# Study Problems: A Minibinder Against a Bacterial Methyltransferase

The target is a SAM-dependent methyltransferase from the Terrabacteria group.

Target sequence: MKISNKDLRSIIERYEDRYSKYGYSPITLGWDKGKQFIRFDILLDYFDLDNRTFLDIGCGFGDLCFYLNQKVSAFQYLGVDIVPKLIEIANERYSNNTTMFLEGDFLNMEFMENSFDYVIGSGIFNFKLQDVDNYEYVYSIMKESFYVARHGVAFNFLSDQVDFHKEITFHSNPLKILEFAYSLSKNVVLRNDYMPFEFTIYIFKDDSFHKADTLFNKYKEEKGIRNVF

Starting binder sequence: SDDKDELKKEIEKQKKKIKRVKELKKKNIKKVIKEIKKVKKSKKYSKEEKKKAIKKLIKELKNKIRWFGAVLNQLKRKLKKLEKKLKKS

Co-folded model of the target and the binder:
């Protein structure tokens, strides 16, 4: 399910207007700069980061790429965003031999299956759409992302389990998102312990236990749990 | 017309970008292959150190091939769309 031309134009105009007013800042993207890094830390928390390829959907100015550079020495990164000005700035700031940014609508780009180790989206589901059901759009992104990812995907959401909603923001039902995630894989994590009003879903491409790549094996190694067999 | 001329400029810009990314891919892959050969011929490493280093470099090589492949595929798809648009204009 694709964003309508009307919704696409509205999103582009909103961010370009904010950029003309605020420049390069978290306010242009509609979020608090200090909390941005917490969200990135959470999104990456279950991934093996070293020597991996990342596709960042709705990459904005490329701040996740910057964050990755702080944590690992080797990775490949492609950021995509529908807003041309954000991509222009991201390329000016962060493009290099293993990092690039492309303008595009992810669902129209038709990436190949298993072409990136991880697919990530931060803040991409928070805008209320006029011509398309938000859940249909969310599910389309999640499904396509899972197809493209070799190992897993991670997305954050505004939660509808809150006392108030803003008129222009979309708040997702965590139970609906979790149900859809389970339709893609048995290996799912939902996390809502890091910030009020938000949750993060991780979906791993493990239909069975593999001896090398399951989340359980990673947990045992991180906690020092020794196999008795 | 001016619209048709702008589209031709955009197509040429996209072709140049594809060429530059292809050259970047070639350079990056050559560099990793050269490092693999250097490790294989080194007298400084034990047999096990060589196996570990080469395994890491082969993983890096595969990642670069996949990543550049994905990027070039997207750039070529955009070029095709632009060329189709010019043909219809």
């Amino acid at each position: 399910m694709k964003i309508s031309n009307k919704d696409l134009r509205s999103i582009i105009e909103r961010y370009e207007d904010r950029y003309s007013k605020y420049g390069y800042s978290p306010i242009t993207l509609g979020w608090d700069k200090g909390k941005q890094f917490i969200r990135f830390d959470i999104l990456l928390d279950y991934f093996d980061l070293d020597n991996r390829t990342f596709l960042d959907i709705g990459c904005g100015f490329g701040d996740l790429c910057f964050y990755l550079n702080q944590k690992v020495s080797a990775f490949q990164y492609l950021g995509v965003d529908i807003v041309p000005k954000l991509i222009e700035i991201a390329n000016e700031r962060y493009s290099n031999n293993t990092t690039m940014f492309l303008e595009g609508d992810f669902l129209n780009m038709e990436f190949m299956e298993n072409s990136f180790d991880y697919v990530i989206g931060s803040g991409i589901f928070n805008f209320k759409l006029q011509d398309v059901d938000n859940y249909e759009y969310v599910y389309s992104i999640m499904k396509e992302s899972f197809y493209v990812a070799r190992h897993g995907v991670a997305f954050n959401f505004l939660s509808d389990q809150v006392d108030f909603h803003k008129e222009i923001t979309f708040h997702s039902n965590p139970l609906k998102i979790l149900e859809f995630a389970y339709s893609l894989s048995k290996n799912v994590v939902l996390r809502n312990d890091y910030m009020p009003f938000e949750f993060t879903i991780y979906i791993f491409k493990d239909d069975s236990f593999h001896k090398a790549d399951t989340l359980f094996n990673k947990y045992k190694e991180e906690k020092g749990i020794r196999n008795v067999f | 017309s001016d619209d048709k001329d702008e589209l031709k400029k955009e197509i040429e810009k996209q072709k140049k970008k594809i060429k530059r990314v292809k050259e970047l891919k070639k350079k990056n892959i050559k560099k990793v292959i050269k490092e693999i050969k250097k490790v294989k011929k080194s007298k400084k490493y034990s047999k096990e150190e060589k196996k570990k280093a080469i395994k890491k470099l082969i993983k890096e090589l595969k990642n670069k091939i996949r990543w550049f492949g994905a990027v070039l595929n997207q750039l070529k798809r955009k070029l095709k769309k632009l060329e189709k648009k010019l043909k219809k204009s």

The structures here, and the effects read from them at the binding interface, are computed predictions, not measurements.

1. Problem: The reference is the starting design. A variant carries L24F/Q74F. In the reference, the binder's Leu24, on helix 1, packs against the target's Asn97. The binder's Gln74, on helix 2, packs against the target's Leu102, Met109 and Phe111, and its side chain hydrogen-bonds to the backbone of Met109. Will L24F/Q74F let the binder engage the target more strongly?
Solution: No, far less strongly, by prediction, so the reference stays. Phe24 keeps Asn97 and adds Met100, but Phe74 keeps only Leu102 and Met109. The hydrogen bond at position 74 disappears, as does one from the binder's Arg77 to the backbone of target Asn108. A likely reason is that phenylalanine cannot replace glutamine's polar contact, though the pair does not show which mutation does the harm.

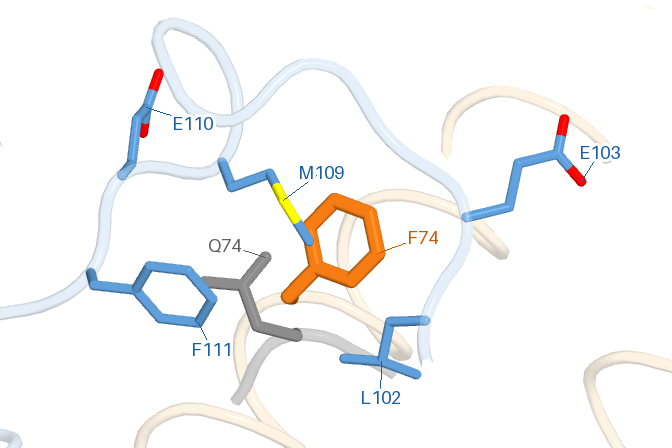
Close-up of Q74F, with the old side chain in gray, the new one in orange and the target's Leu102, Glu103, Met109, Glu110 and Phe111 in blue. In every panel, a dashed line is a polar contact in that particular model; the description keeps to bonds found in a majority of the models.

2. Problem: The next variant carries K56Y/N73H, both on helix 2. In the reference, the binder's Lys56 only grazes the target's Asn51, and the binder's Asn73 has an equally slight contact with the target's Glu110. Does K56Y/N73H do anything to binding at all?
Solution: Yes, it is predicted to strengthen it, and this variant becomes the new reference. Tyr56 now packs against the target's Asp50 and Asn51 and hydrogen-bonds to Asp50, while its own backbone hydrogen-bonds to Asn51. His73 touches Glu110 no more than Asn73 did, and the binder's Arg77 gains packing on Met109. The visible gain is mostly at position 56, where tyrosine offers both an aromatic ring and a polar group, but the two mutations are not tested apart.

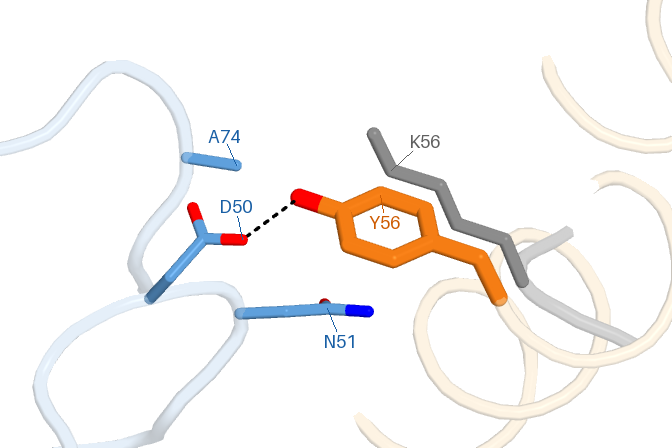
Close-up of K56Y with the target's Asp50, Asn51 and Ala74.

3. Problem: This variant carries V21T/Q74N. The binder's Val21, on helix 1, packs against the target's Met100. Gln74 still packs against Leu102, Met109 and Phe111 and hydrogen-bonds to the backbone of Met109. Does V21T/Q74N give this binder better affinity for the target than the reference has?
Solution: No, about equal affinity is predicted, and the reference stays. Thr21 makes only slight contact with Met100. Asn74 keeps Met109 and Phe111, loses Leu102, and hydrogen-bonds to the backbone of Glu110 instead. Nearby, the binder's His73 gains packing and a hydrogen bond with Glu110, while Arg77 loses its contacts with Met109. Asparagine is shorter than glutamine but still polar, so these gains and losses plausibly offset each other.

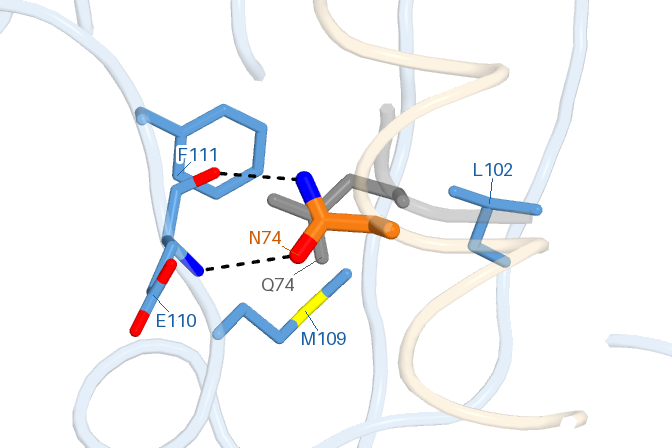
Close-up of Q74N with the target's Leu102, Met109, Glu110 and Phe111.

4. Problem: This variant carries W67F/Q74N, both on helix 2. The binder's Trp67 packs against the target's Gln76, Tyr77, Thr98, Thr99 and Met100, and its side chain hydrogen-bonds to the backbone of Tyr77. Gln74 has the contacts described in the previous problem. Will W67F/Q74N let the binder engage the target more strongly?
Solution: No, about as strongly, according to the model, so the reference is kept. Phe67 loses the hydrogen bond but still packs against Gln76, Tyr77 and Met100, and it reaches Thr53, Leu78 and Phe116 as well. Asn74 holds its hydrogen bond to the Met109 backbone and its packing on Met109 and Phe111. The likely reason is that phenylalanine, though smaller than tryptophan, is still a broad aromatic group that suits this largely nonpolar surface.

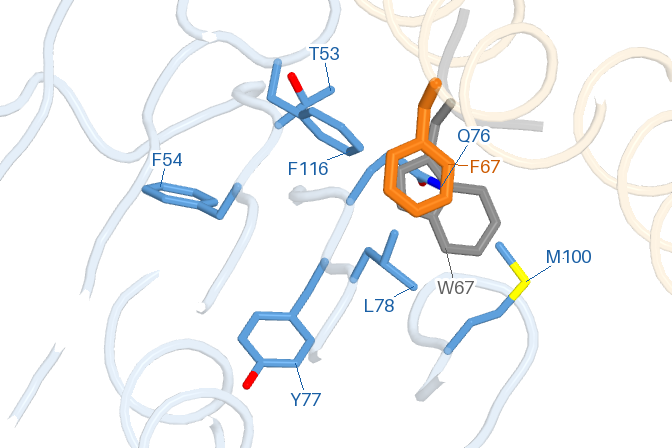
Close-up of W67F with the target's Thr53, Phe54, Gln76, Tyr77, Leu78, Met100 and Phe116.

5. Problem: This variant carries L24N/V71Y. In the current reference, the binder's Leu24 makes only slight contact with the target's Asn97. The binder's Val71, on helix 2, packs against the target's Leu78 and Met100. Does L24N/V71Y do anything to binding at all?
Solution: Yes, it is predicted to weaken it greatly, and the reference stays. The model does not settle on a trustworthy placement for this variant, so there are no new contacts to interpret. Tyrosine is much larger than valine and may not fit where Val71 sits, but that is only an inference, and the effect of L24N cannot be separated from it.

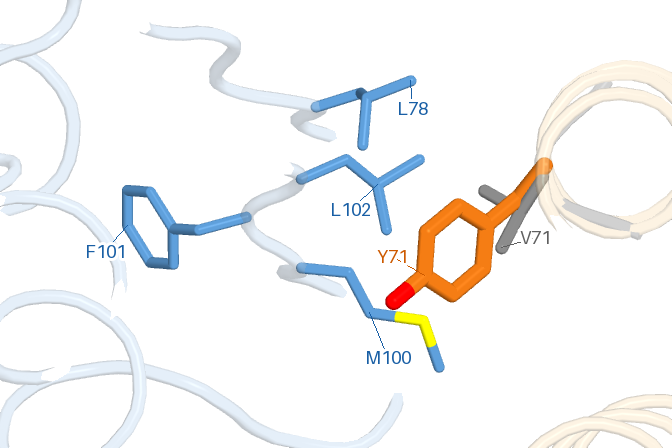
Close-up of V71Y, the variant laid onto the earlier design's pose, with the target's Leu78, Met100, Phe101 and Leu102.

6. Problem: This variant carries K59R/R66S, both on helix 2. The binder's Lys59 packs against the target's Asn51 and lies near Arg52, which has the same positive charge. The binder's Arg66 packs against the target's Arg150, another pairing of like charges. Does K59R/R66S give this binder better affinity for the target than the reference has?
Solution: No, the predicted affinity is about equal, and the reference is retained. Arg59 packs against both Asn51 and Arg52, with the like charges still close. Ser66 hydrogen-bonds to Arg150 and to the backbone of the target's Ser115. Removing a positive charge beside Arg150 might be expected to help, but any benefit may be balanced by the packing lost with the smaller side chain.

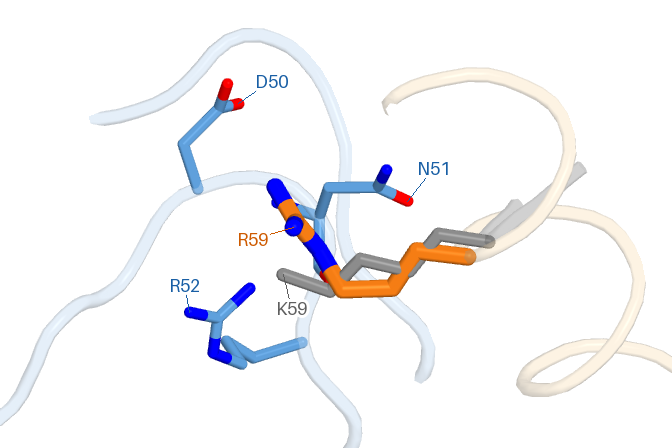
Close-up of K59R with the target's Asp50, Asn51 and Arg52.

7. Problem: This variant carries N63I/R77Y, both on helix 2. The binder's Asn63 hydrogen-bonds to the backbone of the target's Asn51 and packs against Thr53. The binder's Arg77 forms a salt bridge with Glu110, hydrogen-bonds to the backbones of Asn108 and Met109, and packs against Met109 and Glu110. Will N63I/R77Y let the binder engage the target more strongly?
Solution: No, the prediction is far less strongly, and the reference does not change. Ile63 packs against Asn51, Thr53 and Gln76 but makes no hydrogen bond. Tyr77 keeps only packing on Glu110. Both mutations remove polar contacts, and R77Y also removes the positive charge facing Glu110; this probably contributes, though the share of each is unknown.

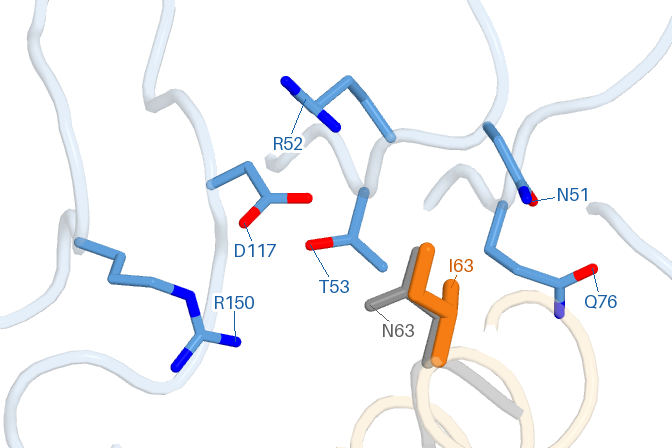
Close-up of N63I with the target's Asn51, Arg52, Thr53, Gln76, Asp117 and Arg150.

8. Problem: This variant carries Q74L/E83K. Gln74 packs against the target's Leu102, Met109 and Phe111 and hydrogen-bonds to the backbone of Met109. The binder's Glu83, farther along helix 2, has no steady contact with the target. Does Q74L/E83K do anything to binding at all?
Solution: Not really; it is predicted to be neutral, and the reference stays. Leu74 packs against the same three residues without the hydrogen bond, and Lys83 still touches nothing steadily. Arg77 loses its two backbone hydrogen bonds, while His73 gains one to the backbone of Glu110. Leucine's nonpolar side chain suits Leu102, Met109 and Phe111, which may make up for the lost polar contact.

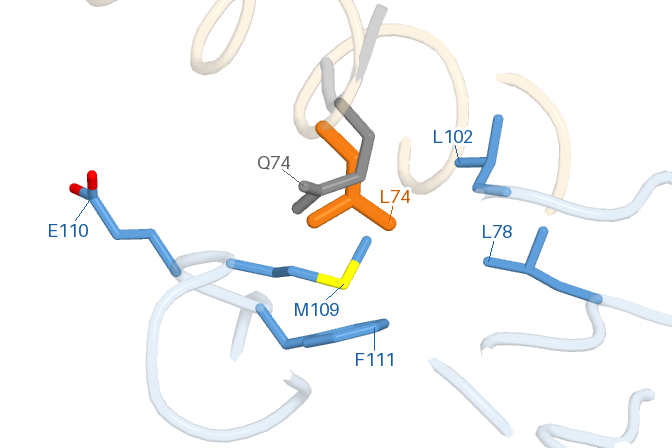
Close-up of Q74L with the target's Leu78, Leu102, Met109, Glu110 and Phe111.

9. Problem: This variant carries N28K/K59I. The binder's Asn28, on helix 1, makes slight contact with the target's Asn97. Lys59 packs against the target's Asn51 and sits near the like-charged Arg52. Does N28K/K59I give this binder better affinity for the target than the reference has?
Solution: No, the model gives about equal affinity, so the reference carries on. Lys28 now packs against Asn97, while Ile59 has only slight contact with Asn51 and Arg52. The binder's Asn63 also gains a hydrogen bond to the target's Asp117. Isoleucine removes a like-charge pairing but also gives up packing, and those effects may roughly cancel.

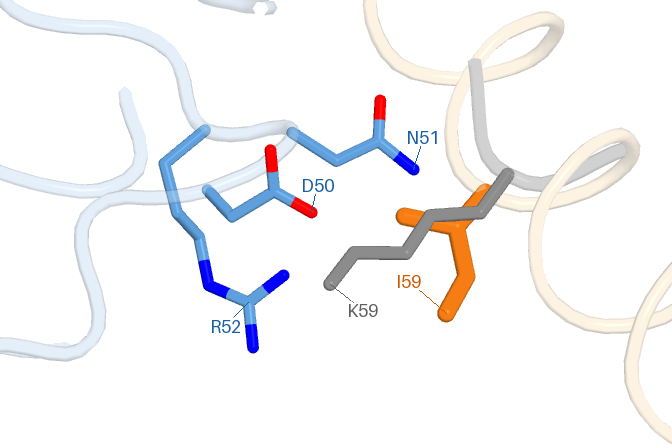
Close-up of K59I with the target's Asp50, Asn51 and Arg52.

10. Problem: This variant carries Y56E/N63D. Tyr56 packs against the target's Asp50 and Asn51, hydrogen-bonds to Asp50, and makes a backbone hydrogen bond to Asn51. Asn63 hydrogen-bonds to the backbone of Asn51 and packs against Thr53. Will Y56E/N63D let the binder engage the target more strongly?
Solution: No, far less strongly, the prediction says, and the reference stays. Glu56 has no steady contact with the target. Asp63 forms a salt bridge with Arg150 but also lies close to the target's Asp117, which has the same negative charge. Both new side chains bring negative charge near a target aspartate, so repulsion is a reasonable explanation, with the two contributions left unresolved.

11. Problem: This variant carries N28T/A70Y. Asn28 has only slight contact with the target's Asn97. The binder's Ala70, on helix 2, packs against the target's Phe116. Does N28T/A70Y do anything to binding at all?
Solution: Yes, it is predicted to weaken it greatly, and the reference remains in place. Thr28 packs against Asn97. Tyr70 contacts the target's Met112 and Ser115 but no longer Phe116, and Gln74 loses its packing on Phe111. Tyrosine is far larger than alanine and may crowd this part of the interface, although the pair alone cannot prove that A70Y is responsible.

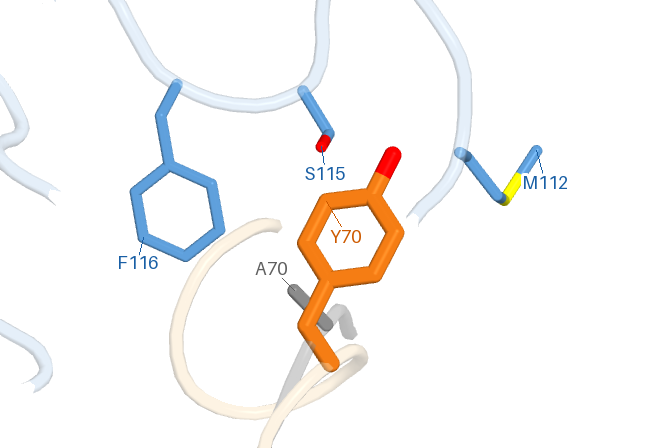
Close-up of A70Y with the target's Met112, Ser115 and Phe116.

12. Problem: This variant carries Y56N/K64S, both on helix 2. Tyr56 has the packing and hydrogen bonds with Asp50 and Asn51 described above. The binder's Lys64 hydrogen-bonds to the target's Gln76. Does Y56N/K64S give this binder better affinity for the target than the reference has?
Solution: No, poorer affinity is predicted, and the reference stays. Asn56 makes only slight contact with Asn51, and Ser64 only slight contact with Gln76. Both replacements are polar but smaller, so lost reach is the likely problem; the contacts weaken at both positions, and the blame cannot be divided.

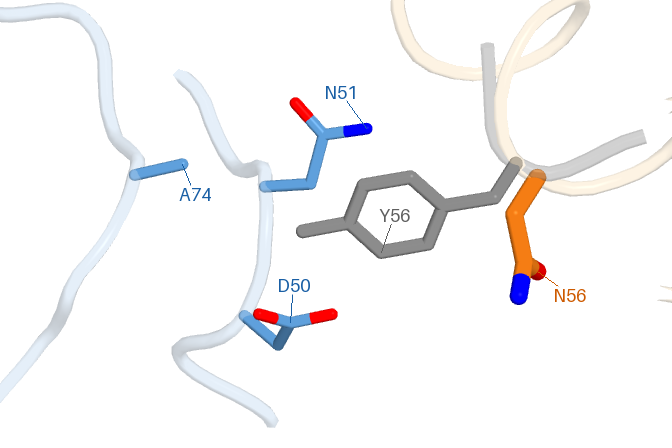
Close-up of Y56N with the target's Asp50, Asn51 and Ala74.

13. Problem: This variant carries R77K/K81L, both on helix 2. Arg77 forms a salt bridge with the target's Glu110, hydrogen-bonds to the backbones of Asn108 and Met109, and packs against Met109 and Glu110. The binder's Lys81 has slight contact with Asn108. Will R77K/K81L let the binder engage the target more strongly?
Solution: No, about as strongly, by prediction, so there is no change of reference. Lys77 keeps just the hydrogen bond to the Met109 backbone, and Leu81 has no steady contact. The contacts alone would suggest a loss, so they do not fully explain the neutral result; lysine's retained positive charge near Glu110 may help.

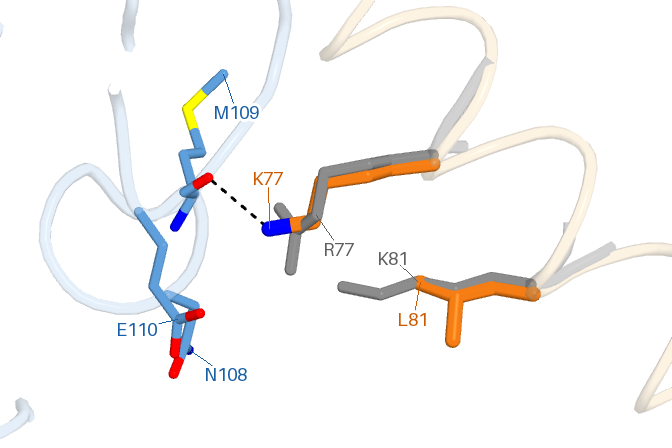
Close-up of R77K and K81L with the target's Asn108, Met109 and Glu110.

14. Problem: This variant carries K64F/V71I, both on helix 2. Lys64 hydrogen-bonds to the target's Gln76, and Val71 packs against Leu78 and Met100. Does K64F/V71I do anything to binding at all?
Solution: Yes, the model predicts that it strengthens it, and this variant becomes the new reference. Phe64 gives up the hydrogen bond but packs against Gln76 and Thr98. Ile71 keeps the contacts of Val71. Elsewhere, Asn63 gains a hydrogen bond to Asn51, and Trp67 gains packing on Asn97. The added nonpolar surface is a plausible source of the gain, shared between the two mutations in unknown proportion.

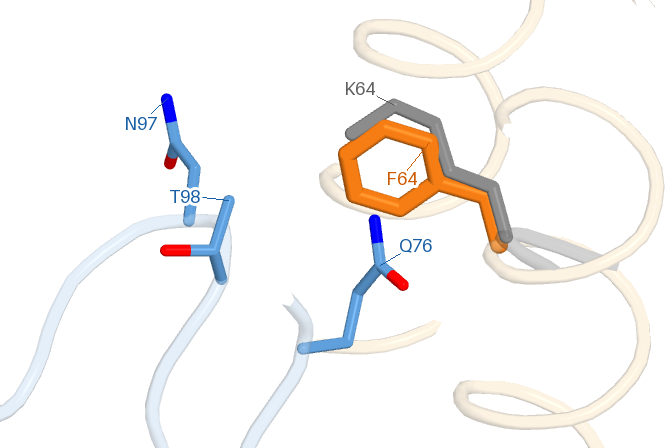
Close-up of K64F with the target's Gln76, Asn97 and Thr98.

15. Problem: This variant carries Y56H/E60I, both on helix 2. Tyr56 packs against the target's Asp50 and Asn51 and hydrogen-bonds to both, to Asn51 through its backbone. The binder's Glu60 has slight contact with Asn51, Ala74 and Gln76. Does Y56H/E60I give this binder better affinity for the target than the reference has?
Solution: No, the predicted affinity is poorer, and the reference stays. His56 packs only against Asn51, and Ile60 has only slight contact with Asn51. Lys59 also loses its packing on Arg52. Histidine is aromatic but smaller than tyrosine, and the contacts lost with Asp50 probably matter, though E60I may contribute too.

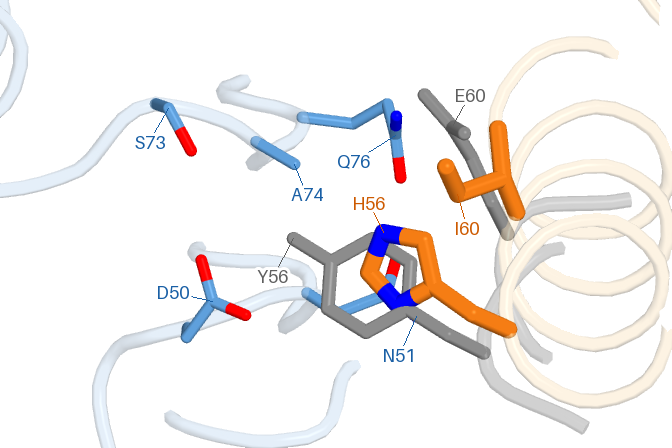
Close-up of Y56H and E60I with the target's Asp50, Asn51, Ser73, Ala74 and Gln76.

16. Problem: This variant carries W67Y/S89A. Trp67 packs against the target's Gln76, Tyr77, Asn97, Thr98, Thr99 and Met100 and hydrogen-bonds to the backbone of Tyr77. The binder's Ser89, at the chain's end, has no steady contact with the target. Will W67Y/S89A let the binder engage the target more strongly?
Solution: No, about as strongly, in the model's estimate, and the reference is kept. Tyr67 packs against Gln76, Tyr77, Leu78, Thr98 and Phe116 and hydrogen-bonds to the backbones of Tyr77, Thr98 and Met100. Ala89 still touches nothing steadily. Tyrosine is smaller than tryptophan but remains aromatic and polar enough to hydrogen-bond, which may balance the exchange.

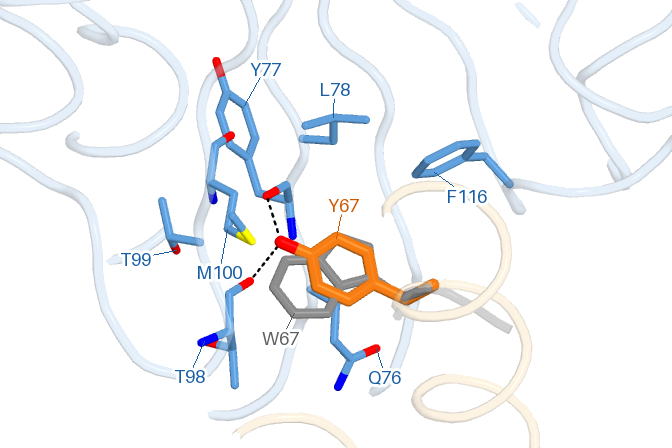
Close-up of W67Y with the target's Gln76, Tyr77, Leu78, Thr98, Thr99, Met100 and Phe116.

17. Problem: This variant carries A70R/R77K, both on helix 2. Ala70 packs against the target's Phe116. Arg77 forms a salt bridge with Glu110, hydrogen-bonds to the backbones of Asn108 and Met109, and packs against Met109. Does A70R/R77K do anything to binding at all?
Solution: Yes, it is predicted to weaken it greatly, and the reference stays. The binder's whole placement shifts. Arg70 hydrogen-bonds to Gln76, Lys77 packs only against Met112, and Tyr56 loses its contact with Asp50 and its backbone hydrogen bond to Asn51. Because R77K was neutral beside K81L, the large, charged Arg70 is the likelier cause, but that earlier test used a different reference and does not settle the matter.

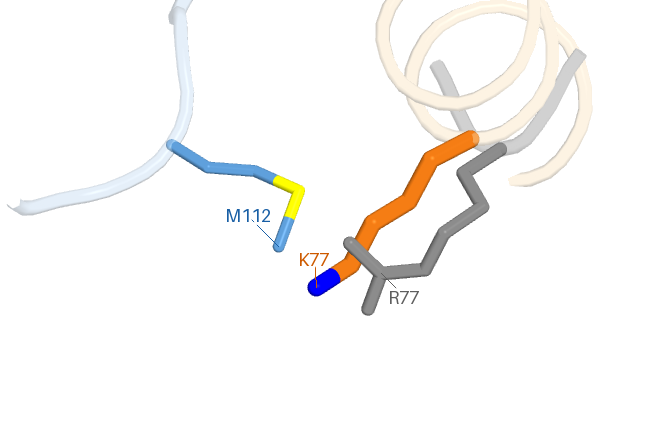
Close-up of R77K, the old binder laid onto the new pose, with the target's Met112.

18. Problem: This variant carries Y56F/R66E, both on helix 2. Tyr56 packs against the target's Asp50 and Asn51, hydrogen-bonds to Asp50, and makes a backbone hydrogen bond to Asn51. Arg66 packs against the like-charged Arg150. Does Y56F/R66E give this binder better affinity for the target than the reference has?
Solution: No, about equal affinity is predicted, and the reference stands. Phe56 loses the hydrogen bond to Asp50 but keeps its packing and the backbone hydrogen bond, and it adds contact with Ala74. Glu66 forms a salt bridge with Arg150. Opposite charges suit position 66 on paper, and this may offset the hydrogen bond lost at position 56.

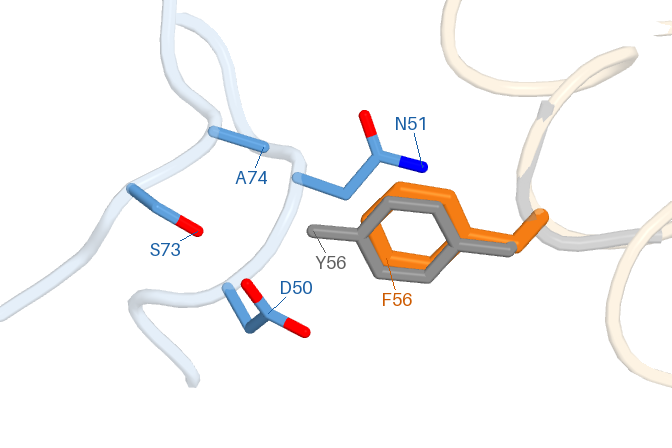
Close-up of Y56F with the target's Asp50, Asn51, Ser73 and Ala74.

The best design overall is therefore the reference set by K64F/V71I, which also carries K56Y/N73H. It is predicted to bind far better than the starting design.

Final binder sequence: SDDKDELKKEIEKQKKKIKRVKELKKKNIKKVIKEIKKVKKSKKYSKEEKKKAIKYLIKELKNFIRWFGAILHQLKRKLKKLEKKLKKS

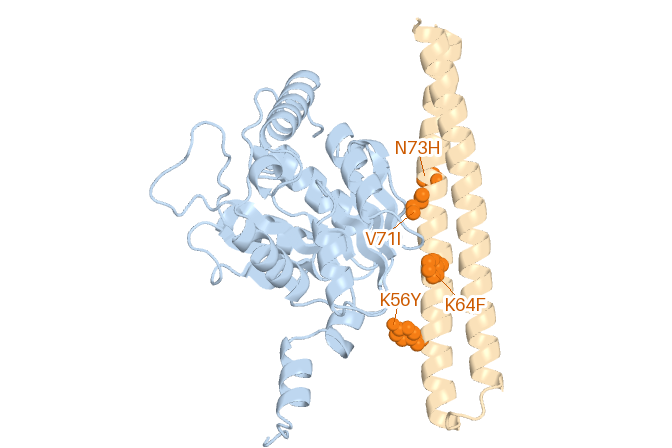
The whole final complex, with the target in pale blue, the binder in pale orange and the side chains that differ from the start as orange spheres.

What this target wants from a binder

The predictions favor an interface carried mainly by helix 2. At position 56 they favor a large aromatic side chain against the target's Asp50 and Asn51: tyrosine arrives with a gain and phenylalanine holds level, while glutamate, asparagine and histidine all appear in weaker pairs. Position 67 also calls for an aromatic, and tryptophan, phenylalanine and tyrosine all serve. Phenylalanine at 64 and isoleucine at 71 arrive together with a gain, so their separate worth is unknown; tyrosine at 71 belongs to a pair that fails badly.

Position 70 appears to need something small beside Phe116, since both large replacements come with heavy losses. Position 63 seems to suit neutral, polar asparagine, because isoleucine and aspartate both appear in much weaker pairs. Position 77 favors a positive charge near Glu110: arginine makes the fuller contacts, and lysine is tolerated in one pair. Position 74 accepts glutamine, asparagine or leucine, but phenylalanine there is doubtful.

Positions 59 and 66 tolerate quite different side chains, so they offer freedom more than strength. On helix 1, the predictions leave position 24 unresolved, as both of its replacements fall in poor pairs. The main things to avoid are bulk at position 70 and negative charge near Asp50 and Asp117. Since every variant changes two residues at once, each of these lessons would be firmer after single-mutation tests.